# Fitting an antibody Fv to a plant U-box domain

The chemical problem at this site is that greasy and charged groups sit side by side. An exposed loop runs from isoleucine and phenylalanine straight into glutamine and glutamate, and the nearby helices mix tryptophans with more acids. A binder has to cover the nonpolar surface without stranding polar groups away from water.

The target is the U-box domain of Arabidopsis thaliana U-box domain-containing protein 33. All structures and outcomes here are a model's predictions, and none has been verified by experiment.

Target sequence: IAPPYFICPIFQEVMQDPHVAADGFTYEAEAIRAWLDSEHDTSPMTNVKLSHTSLIANHALRSAIQEWLQHHL

Starting Fv: VH: QVQLVQSGAEVKKPGASVKVSCKAFGYNILLHSMHWVRQAPGQGLEWVGWIQILDGDTNYAQKFQGRVTMTRDTSISTAYMELSRLRSDDTAVYYCARPTKSRDLSAIWGQGTMVTVSS VL: DIQMTQSPSSVSASVGDRVTIACRASESKPIFFNWYQQRPGKAPQLLIYAASRLHSGVPSRFSGSGSGTDFTLTINSLQPEDFATYYCQQMNIGPYTFGGGTKLEIK

Folding the sequences together gives this model.
């Protein structure tokens, strides 16, 4: 059974393009972009205001997810 | 080629339970959630809840808390919704659906399962 | 749960008319906002996603707009096949909810 950190907290689906937001949490890129584009300026996880809106690809998590998919496809 | 195929219509008495199945074809259900939506005759759409297939986590509409249980069997690519302590106002078509988070992976809906609750 | 208030509950209109349907979310800022069309006896079909984006194959006479808590679906130059029931749906963290529906009938 895959760890829950593979699942986007917003979409509730396994992430394909995980990105880290200013709050240090990882989300599916499309989900956190939609959150920010909907005039939210707070963390989806904590409700604390984000210091910035830049997103950084989480390459390690993406690799872990892709390795898990290989064993389950 | 993606489709969701549901179990057949059910007639139940008040106080009974019903379990509707939804079998997925053409995609890996482990990667997605499955939603359940119902529609009483002549009425609107009502979201019942979702299940995340991978870990089994669920989220139910407040109205159904305590009466609905969503489960899955990944070995046969099937999700289930069980509704207990049925009453006449539970008469509805129950749909499973895979809503899309992407503009090109549109929501896939099952054909619906009519559940009739009558004495 | 976020409630969706959809108005009007029904509308009568003629072919060629412009029709506008509104939805309001009880809490601010749905992440995604969708519109569905449902013809009698059929499952709902996605029309608009992300408030304003047309799903593949949807005619350009349909448009969506809105942000925050207020969203609209507009049908320009109503056609005979557009007589159906329309639902809004919000997506946010946690529960998803539908509006009550708008039945569009031929006048």
């Amino acid at each position: 059974i895959a760890p829950p950190y593979f699942i986007c907290p917003i979409f509730q689906e396994v992430m394909q393009d995980p990105h880290v937001a200013a709050d240090g949490f990882t989300y599916e890129a499309e989900a956190i972009r939609a959150w920010l584009d909907s005039e939210h300026d707070t963390s989806p996880m904590t409700n604390v205001k984000l210091s910035h809106t830049s997103l950084i690809a989480n390459h390690a998590l993406r690799s872990a997810i892709q390795e898990w998919l290989q064993h389950h496809l | 080629q993606v489709q969701l195929v549901q179990s057949g219509a059910e007639v139940k008495k008040p106080g009974a339970s019903v379990k509707v199945s939804c079998k997925a074809f053409g995609y890996n259900i482990l990667l997605h959630s499955m939603h359940w939506v119902r529609q009483a005759p002549g009425q609107g759409l009502e979201w019942v809840g979702w299940i995340q297939i991978l870990d089994g986590d669920t989220n139910y509409a407040q109205k159904f808390q305590g009466r609905v249980t969503m489960t899955r069997d990944t070995s046969i690519s099937t999700a289930y919704m069980e509704l207990s302590r049925l009453r006449s106002d539970d008469t509805a078509v129950y749909y499973c659906a895979r809503p899309t988070k992407s503009r090109d992976l549109s929501a896939i809906w099952g054909q619906g399962t009519m559940v009739t609750v009558s004495s | 749960d976020i409630q969706m208030t959809q108005s009007p509950s029904s509308v009568s209109a003629s072919v060629g008319d412009r029709v506008t349907i509104a939805c309001r979310a009880s809490e601010s800022k749905p992440i995604f906002f969708n519109w569905y069309q449902q013809r009698p006896g059929k499952a709902p079909q996605l029309l608009i996603y992300a408030a304003s984006r047309l799903h593949s194959g949807v005619p350009s006479r349909f448009s969506g707009s809105g942000s925050g808590t207020d969203f609209t679906l507009t049908i320009n130059s109503l056609q005979p096949e557009d007589f159906a029931t329309y639902y809004c749906q919000q997506m946010n963290i946690g529960p998803y909810t539908f509006g009550g529906g708008t039945k569009l009938e031929i006048k």

Numbering is sequential along each chain, with no antibody scheme applied. Binder residues are marked VH or VL, and each mutant is built on the running best, initially the starting Fv.

## VH S102R + VL N92K

VH S102, in CDR-H3, only grazes target E30, and VL N92, in CDR-L3, grazes target W35. Compared with the running best, the pair is predicted to roughly preserve affinity, and it is not kept.

VH R102 forms a salt bridge with target E28, hydrogen-bonds to Q16 and lies against E30, while VL K92 finds no lasting partner. Arginine looks suited to this acidic patch, so the contacts don't explain the lack of gain.

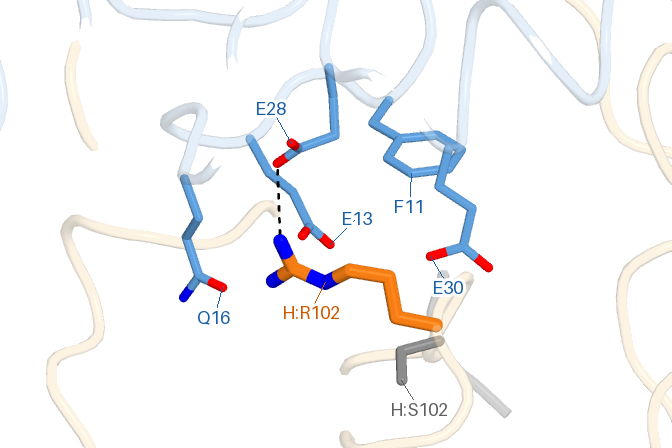
VH S102R near target F11, E13, Q16, E28 and E30, with the old side chain gray, the new one orange and target residues blue. The close-ups each come from a single predicted structure, whose polar contacts are dashed; a bond that most other predictions lack is treated as absent in the text.

## VH N28I + VL I31K

VH N28, in CDR-H1, brushes target L73, while VL I31, in CDR-L1, rests on target A34 and W35. With the running best as the baseline, this mutant lowers predicted affinity and is dropped.

VH I28 and VH L30 settle against target L73, but VL K31 only skims W35 and H40. The likely cost is trading nonpolar cover on the helix for a charge that prefers water.

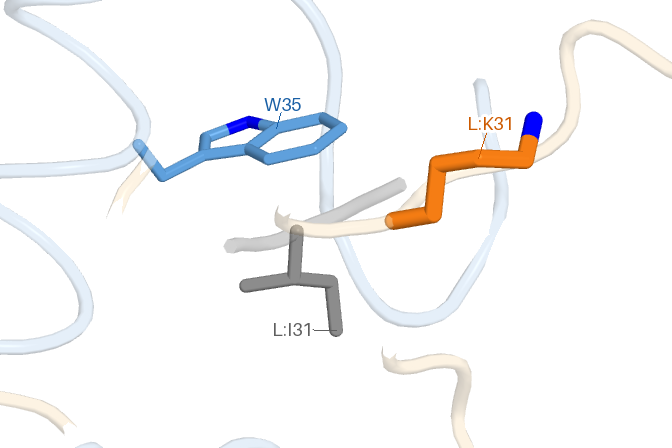
VL I31K beside target W35, with the old binder laid onto the new pose.

## VH S33R + VH S102H + VL F32R

VH S33 lightly touches target Q12 and E13, VH S102 grazes target E30, and VL F32 covers target F11 and A34. This variant's modelled grip is far looser than before, and it is discarded.

No reliable pose emerges. Arginine might crowd the small serine's space or substitute poorly for an aromatic ring, but the effects can't be separated.

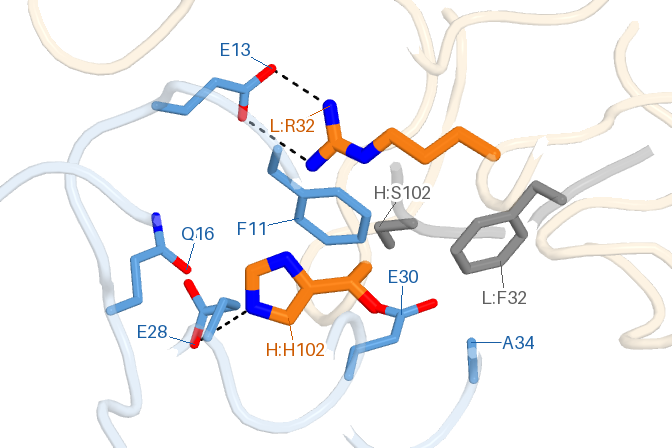
VH S102H and VL F32R with target F11, E13, E28, E30 and A34.

## VH Q52K + VH L54W + VH S102N

In CDR-H2, VH Q52 lies on target I7 and hydrogen-bonds to the Q12 backbone, while VH L54 sits among target A2, I7 and W68. VH S102 has only its faint contact with target E30. Following these mutations, the Fv is expected to bind much more weakly, so none is retained.

The pose is too uncertain to read. Added charge and bulk around target I7 are both plausible problems.

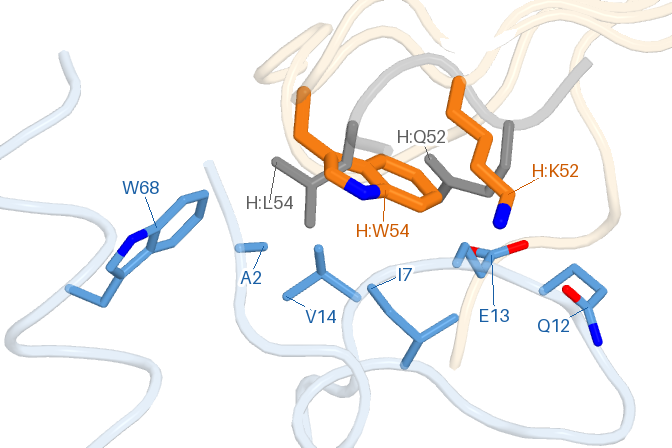
VH L54W and VH Q52K with target A2, I7, Q12 and W68.

## VH Q52I + VH K101Q + VL K29V

VH Q52 contacts target I7 and Q12. VH K101 lies along target F11, hydrogen-bonds to its backbone and pairs with E13. VL K29 rests on target E39, with its backbone bonded to H40. With these mutations, predicted binding weakens sharply, and the running best stands.

Without a trustworthy pose, I can't assign the loss to any one change.

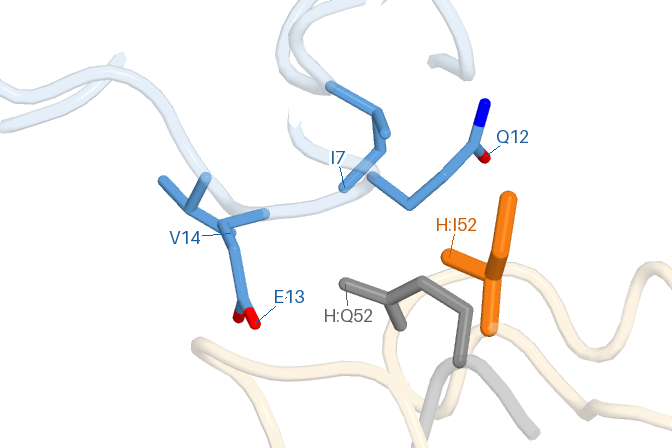
VH Q52I with target I7, Q12, E13 and V14.

## VH K101M + VL K29V + VL I93L

VH K101 engages target F11 and E13, VL K29 meets target E39 and H40, and VL I93 nestles against target I10, W35 and P44. Compared with the running best, this set is predicted to reduce affinity greatly and is dropped.

Again the pose is unresolved. VL K29V appears in both this mutant and the previous one, making it a suspect, though both also replace VH K101.

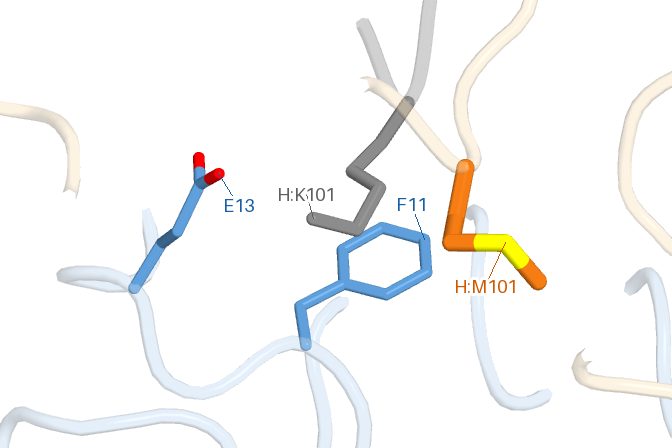
VH K101M beside target F11 and E13.

## VH N28L + VH L54Y + VH D55V + VL I93D

VH N28 brushes target L73, VH L54 contacts target A2, I7 and W68, and VH D55 also leans on I7. VL I93 sits against target I10, W35 and P44. Against the running best, the combination lowers computed affinity and is set aside.

The model offers no dependable contacts. Aspartate in the nonpolar surroundings of VL position 93 could be expensive to desolvate, but that is only a chemical guess.

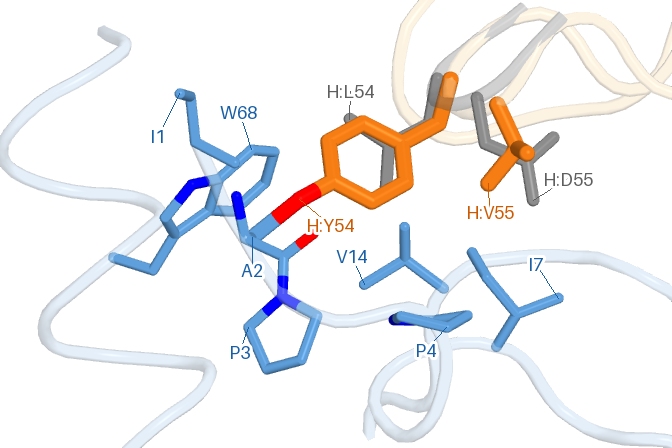
VH L54Y and VH D55V with target A2, P4, I7 and W68.

## VH H32Y + VH Q52F + VL F32I

VH H32 hydrogen-bonds to target E13, VH Q52 meets target I7 and Q12, and VL F32 covers target F11 and A34. The variant's predicted grip is much looser than before, and it is not kept.

Its placement is uncertain. A ring may be too bulky at VH position 52, or the ring removed from VL position 32 may be missed.

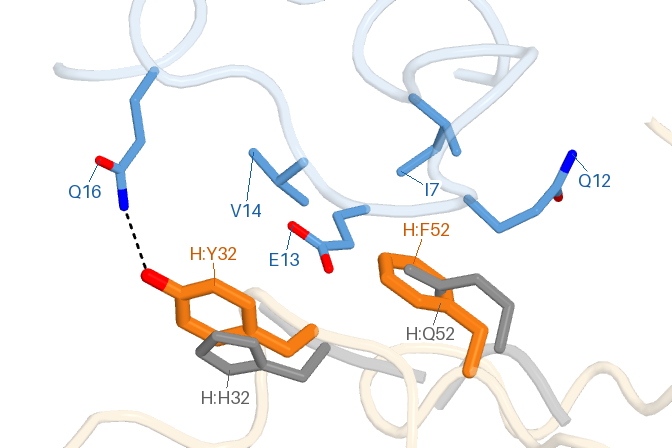
VH Q52F and VH H32Y with target I7, Q12, E13 and V14.

## VH D55Y + VH K101I + VH S102E

VH D55 leans on target I7, VH K101 engages target F11 and E13, and VH S102 grazes target E30. Following these mutations, the Fv is modelled to bind about as strongly as before, so the running best stays.

VH Y55 spreads over target I1, P4 and I7 and bonds to the A2 backbone, while VH I101 still touches F11. Any gain may be offset by VH E102 approaching the like-charged target E28, and by VH L54 leaving A2 and W68. The lysine's salt bridge appears dispensable here.

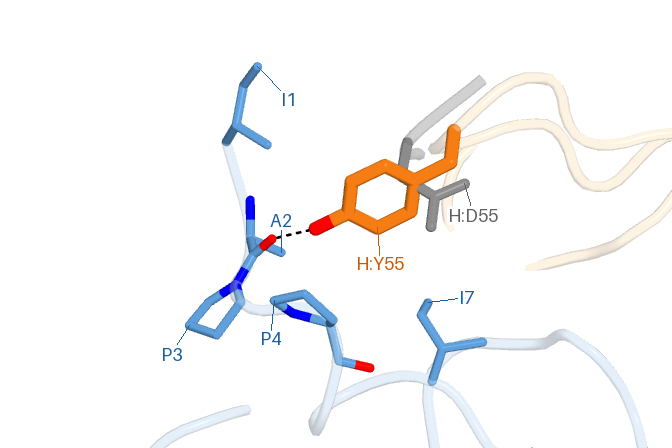
VH D55Y with target I1, A2, P3, P4 and I7.

## VH Q52I + VH S102R + VL I93L

VH Q52 contacts target I7 and the Q12 backbone, VH S102 hardly reaches target E30, and VL I93 rests on target I10, W35 and P44. With these mutations, predicted binding improves, and this becomes the running best.

VH I52 lies against target I7 and Q12. VH R102 runs along target F11 and E30 and forms a salt bridge with E13, while VL L93 moves to target P9 and M45. Nonpolar fit plus charge pairing is a reasonable explanation. Each mutation has already appeared in a neutral or much poorer mutant, so its companions evidently matter.

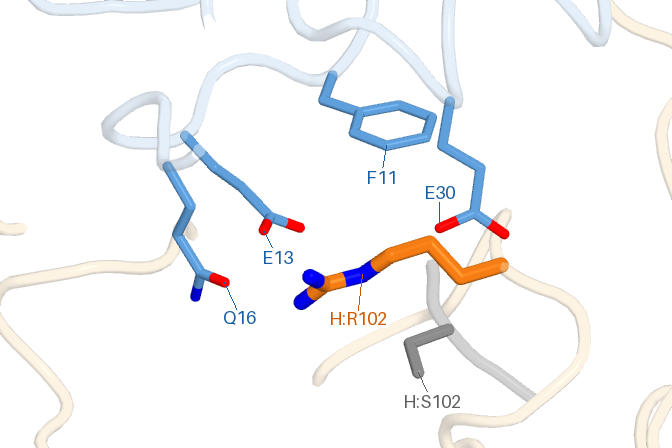
VH S102R with target F11, E13, Q16 and E30.

## VH H32K + VH S33L

VH H32 hydrogen-bonds to target E13, and VH S33 sits at the edge of contact with target F11, Q12 and E13. With the new running best as the baseline, this pair lowers predicted affinity steeply and is discarded.

VH K32 gains a salt bridge to target E13, and VH L33 presses on Q12 and E13. However, the pose shifts, breaking the backbone hydrogen bond between VH L31 and target V14 and pulling VH K101 off F11. VH position 33 may have little room, which would also fit the arginine result.

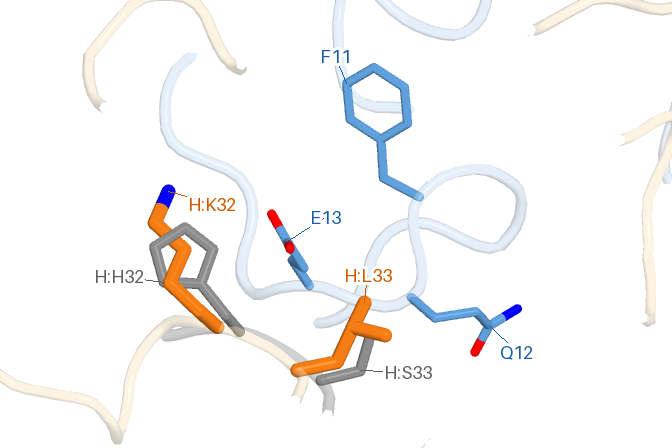
VH S33L and VH H32K with target F11, Q12 and E13.

## VH K101F + VL P30H

VH K101 now simply rests on target F11, and VL P30 skims target W35. This variant's modelled grip is tighter than before, and both mutations are carried forward.

VH F101 keeps the contact with target F11. VL H30 hydrogen-bonds to the target P44 backbone and touches T46 and N47, and VL K29 also reaches N47. A ring probably suits target F11 better than a lysine that has lost its charge partner, but either mutation could supply the gain.

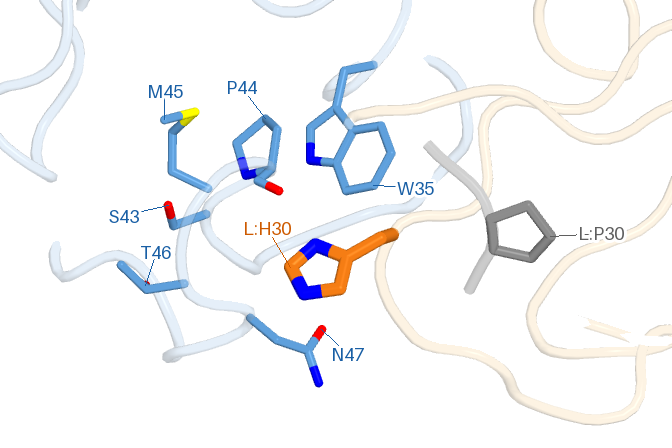
VL P30H with target W35, P44, T46 and N47, the old binder laid onto the new pose.

## VH L31I + VL R53N

VH L31 rests on target V14 and bonds to it backbone to backbone. VL R53, in CDR-L2, lies on target A34 and pairs with D37. Compared with the running best, this mutant is predicted to leave affinity about unchanged and is not adopted.

VH I31 keeps the backbone bond and touches target L69. VL N53 has no stable contact, while VL M91 picks up target F11. The salt bridge to D37 seems either modest in value or compensated.

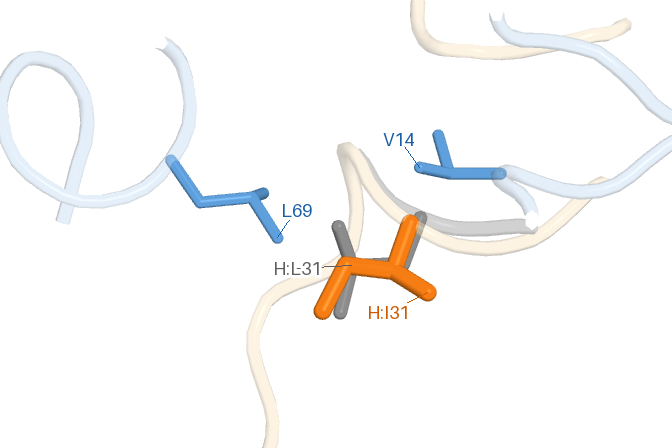
VH L31I with target V14 and L69.

## VH I52Q + VL R53N

VH I52 contacts target I7 and Q12, and VL R53 contacts target A34 and D37. Following these mutations, the Fv is expected to bind more weakly, so both are dropped.

VH Q52 touches the same residues and adds a hydrogen bond to target Q12, but VL Y96 loses its own bond to Q12. VL N53 just brushes target A34 and S38. Since VL R53N also occurs in the preceding neutral mutant, the comparison suggests that isoleucine suits VH position 52 better than glutamine does.

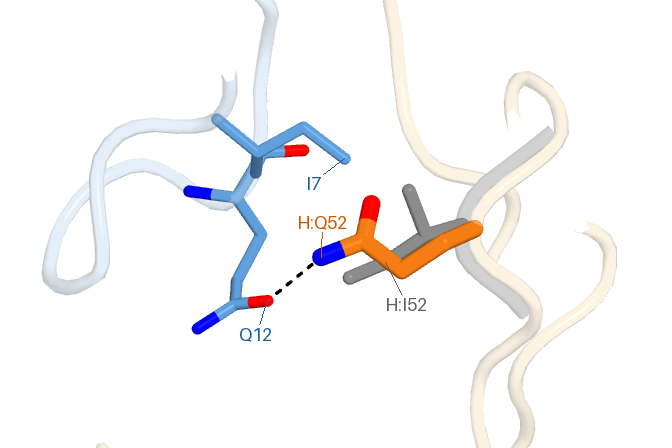
VH I52Q with target I7 and Q12.

## VH N28I + VH D55N + VH R103K + VL M91G

VH N28 now rests on target L73, and the VH R103 backbone bonds to target E30. VH D55 grazes target P4, as VL M91 does I10 and Q12. With these mutations, computed binding holds roughly steady, and the running best is unchanged.

VH I28 and VH K103 keep the old contacts, VH N55 skims target I7, and VL G91 makes no lasting contact. Neutrality seems reasonable, since the altered contacts are marginal and a backbone bond can survive a side-chain swap.

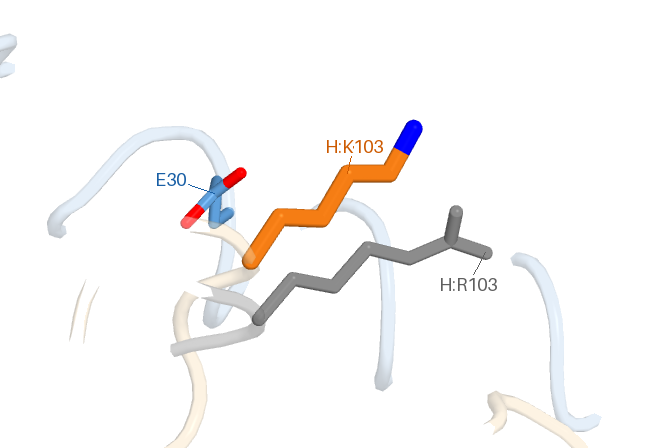
VH R103K beside target E30.

## VH N28I + VH H32F + VH R103K + VL H30I

VH N28 touches target L73, VH H32 bonds to target E13, and the VH R103 backbone bonds to target E30. VL H30 engages target P44, T46 and N47. Compared with the running best, this set is predicted to enhance affinity, and all of it is carried forward.

VH I28 and VH K103 preserve their contacts. VH F32 lies against target E13, which gains a hydrogen bond from VH T100, and VH H35 bonds to target Q12. VL I30 only grazes target W35 and H40, but VL I31 settles onto W35. The mutations shared with the previous mutant brought no net gain there, which points tentatively to VH H32F, VL H30I or both.

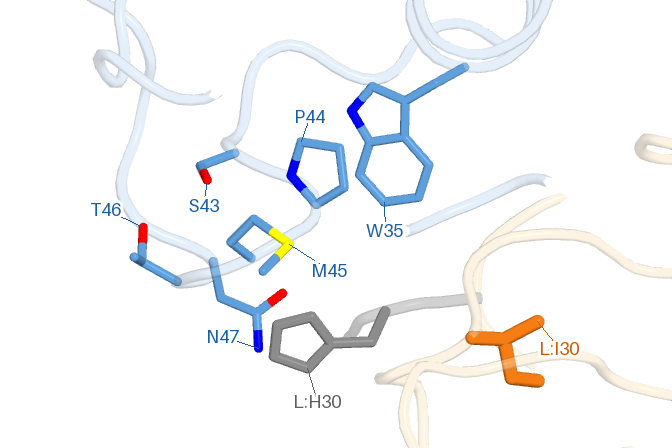
VL H30I with target W35, P44, T46 and N47.

## VL I30S + VL F33L

VL I30 skims target W35 and H40, while VL F33 has no persistent target contact. With the running best as the baseline, the pair lowers predicted affinity and is not kept.

VL S30 touches target W35 and hydrogen-bonds to T42 and N47, and VL L33 stays out of contact. Elsewhere, VH H35 loses its bond to target Q12, and VH R102 no longer lies against F11 and E28. Those losses may outweigh the new bonds, or VL F33 may support the loop from within.

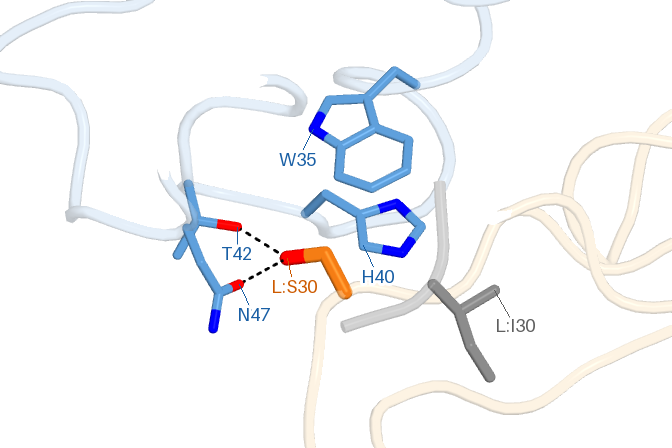
VL I30S with target W35, H40, T42 and N47, the old binder laid onto the new pose.

## VH W50S + VL I30L + VL F32M + VL R53T

VH W50 lies against target Q12, and VL I30 skims target W35 and H40. VL F32 covers target I10, F11 and A34, while VL R53 meets A34 and D37. This variant's predicted grip is looser than before, and it is dropped.

VH S50 loses contact, VL M32 retains only target I10, VL L30 brushes target W35, and VL T53 bonds to target S38. Losing aromatic surface around the target loop is the likeliest cause, though no mutation is isolated.

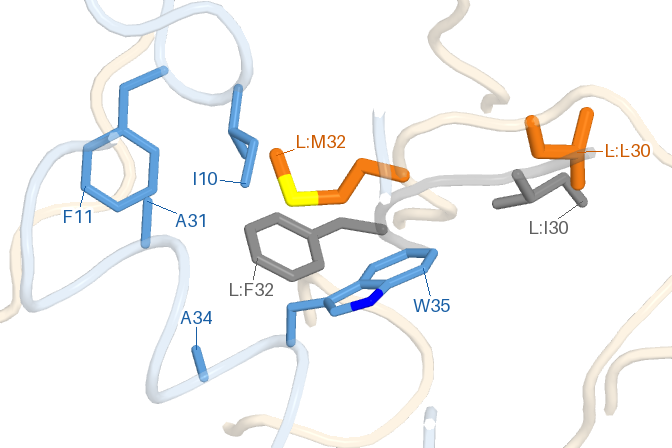
VL F32M and VL I30L with target I10, F11, A31, A34 and W35.

## The resulting Fv

The overall best carries VH N28I + H32F + Q52I + K101F + S102R + R103K and VL P30I + I93L. It is predicted to bind far better than the starting Fv, with moderate confidence in the modelled interface.

Final sequence: VH: QVQLVQSGAEVKKPGASVKVSCKAFGYIILLFSMHWVRQAPGQGLEWVGWIIILDGDTNYAQKFQGRVTMTRDTSISTAYMELSRLRSDDTAVYYCARPTFRKDLSAIWGQGTMVTVSS VL: DIQMTQSPSSVSASVGDRVTIACRASESKIIFFNWYQQRPGKAPQLLIYAASRLHSGVPSRFSGSGSGTDFTLTINSLQPEDFATYYCQQMNLGPYTFGGGTKLEIK

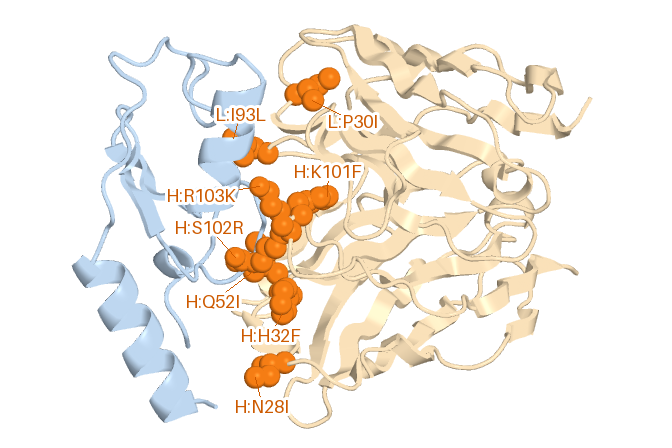
The whole final complex, with the target pale blue, the binder pale orange and side chains that differ from the start as orange spheres.

## What this target wants

The predictions favor nonpolar cover over the target's exposed loop and its neighbors. Aromatic VH F101 and VL F32 meet target F11, aliphatic VH I52 and VH L54 cover target I7, and VL I31 and VL L93 reach target I10 and W35, and P9 and M45, respectively. VH I28, VH L30 and VH L31 extend this cover to target L73, W68 and L69.

They also favor giving the polar groups partners. VH R102 pairs with target E13 and E28, and VL R53 with target D37, although that bridge looks less important. Target Q12 and E13 lie against the rings of VH W50 and VH F32 while hydrogen-bonding to VH H35, VL Y96 and VH T100. Backbone bonds from VH L31 to target V14 and from VH S33 to target Q12 appear to hold the loop in register.

The changes to avoid, judging from mutants that always combine several mutations, are bulk at VH position 33, charge at VL positions 31 and 93, large rings at VH positions 52 and 54, valine at VL position 29, and loss of the VL F32 ring. An extra hydrogen bond or salt bridge does not reliably improve predicted binding, so check what it displaces around the central loop.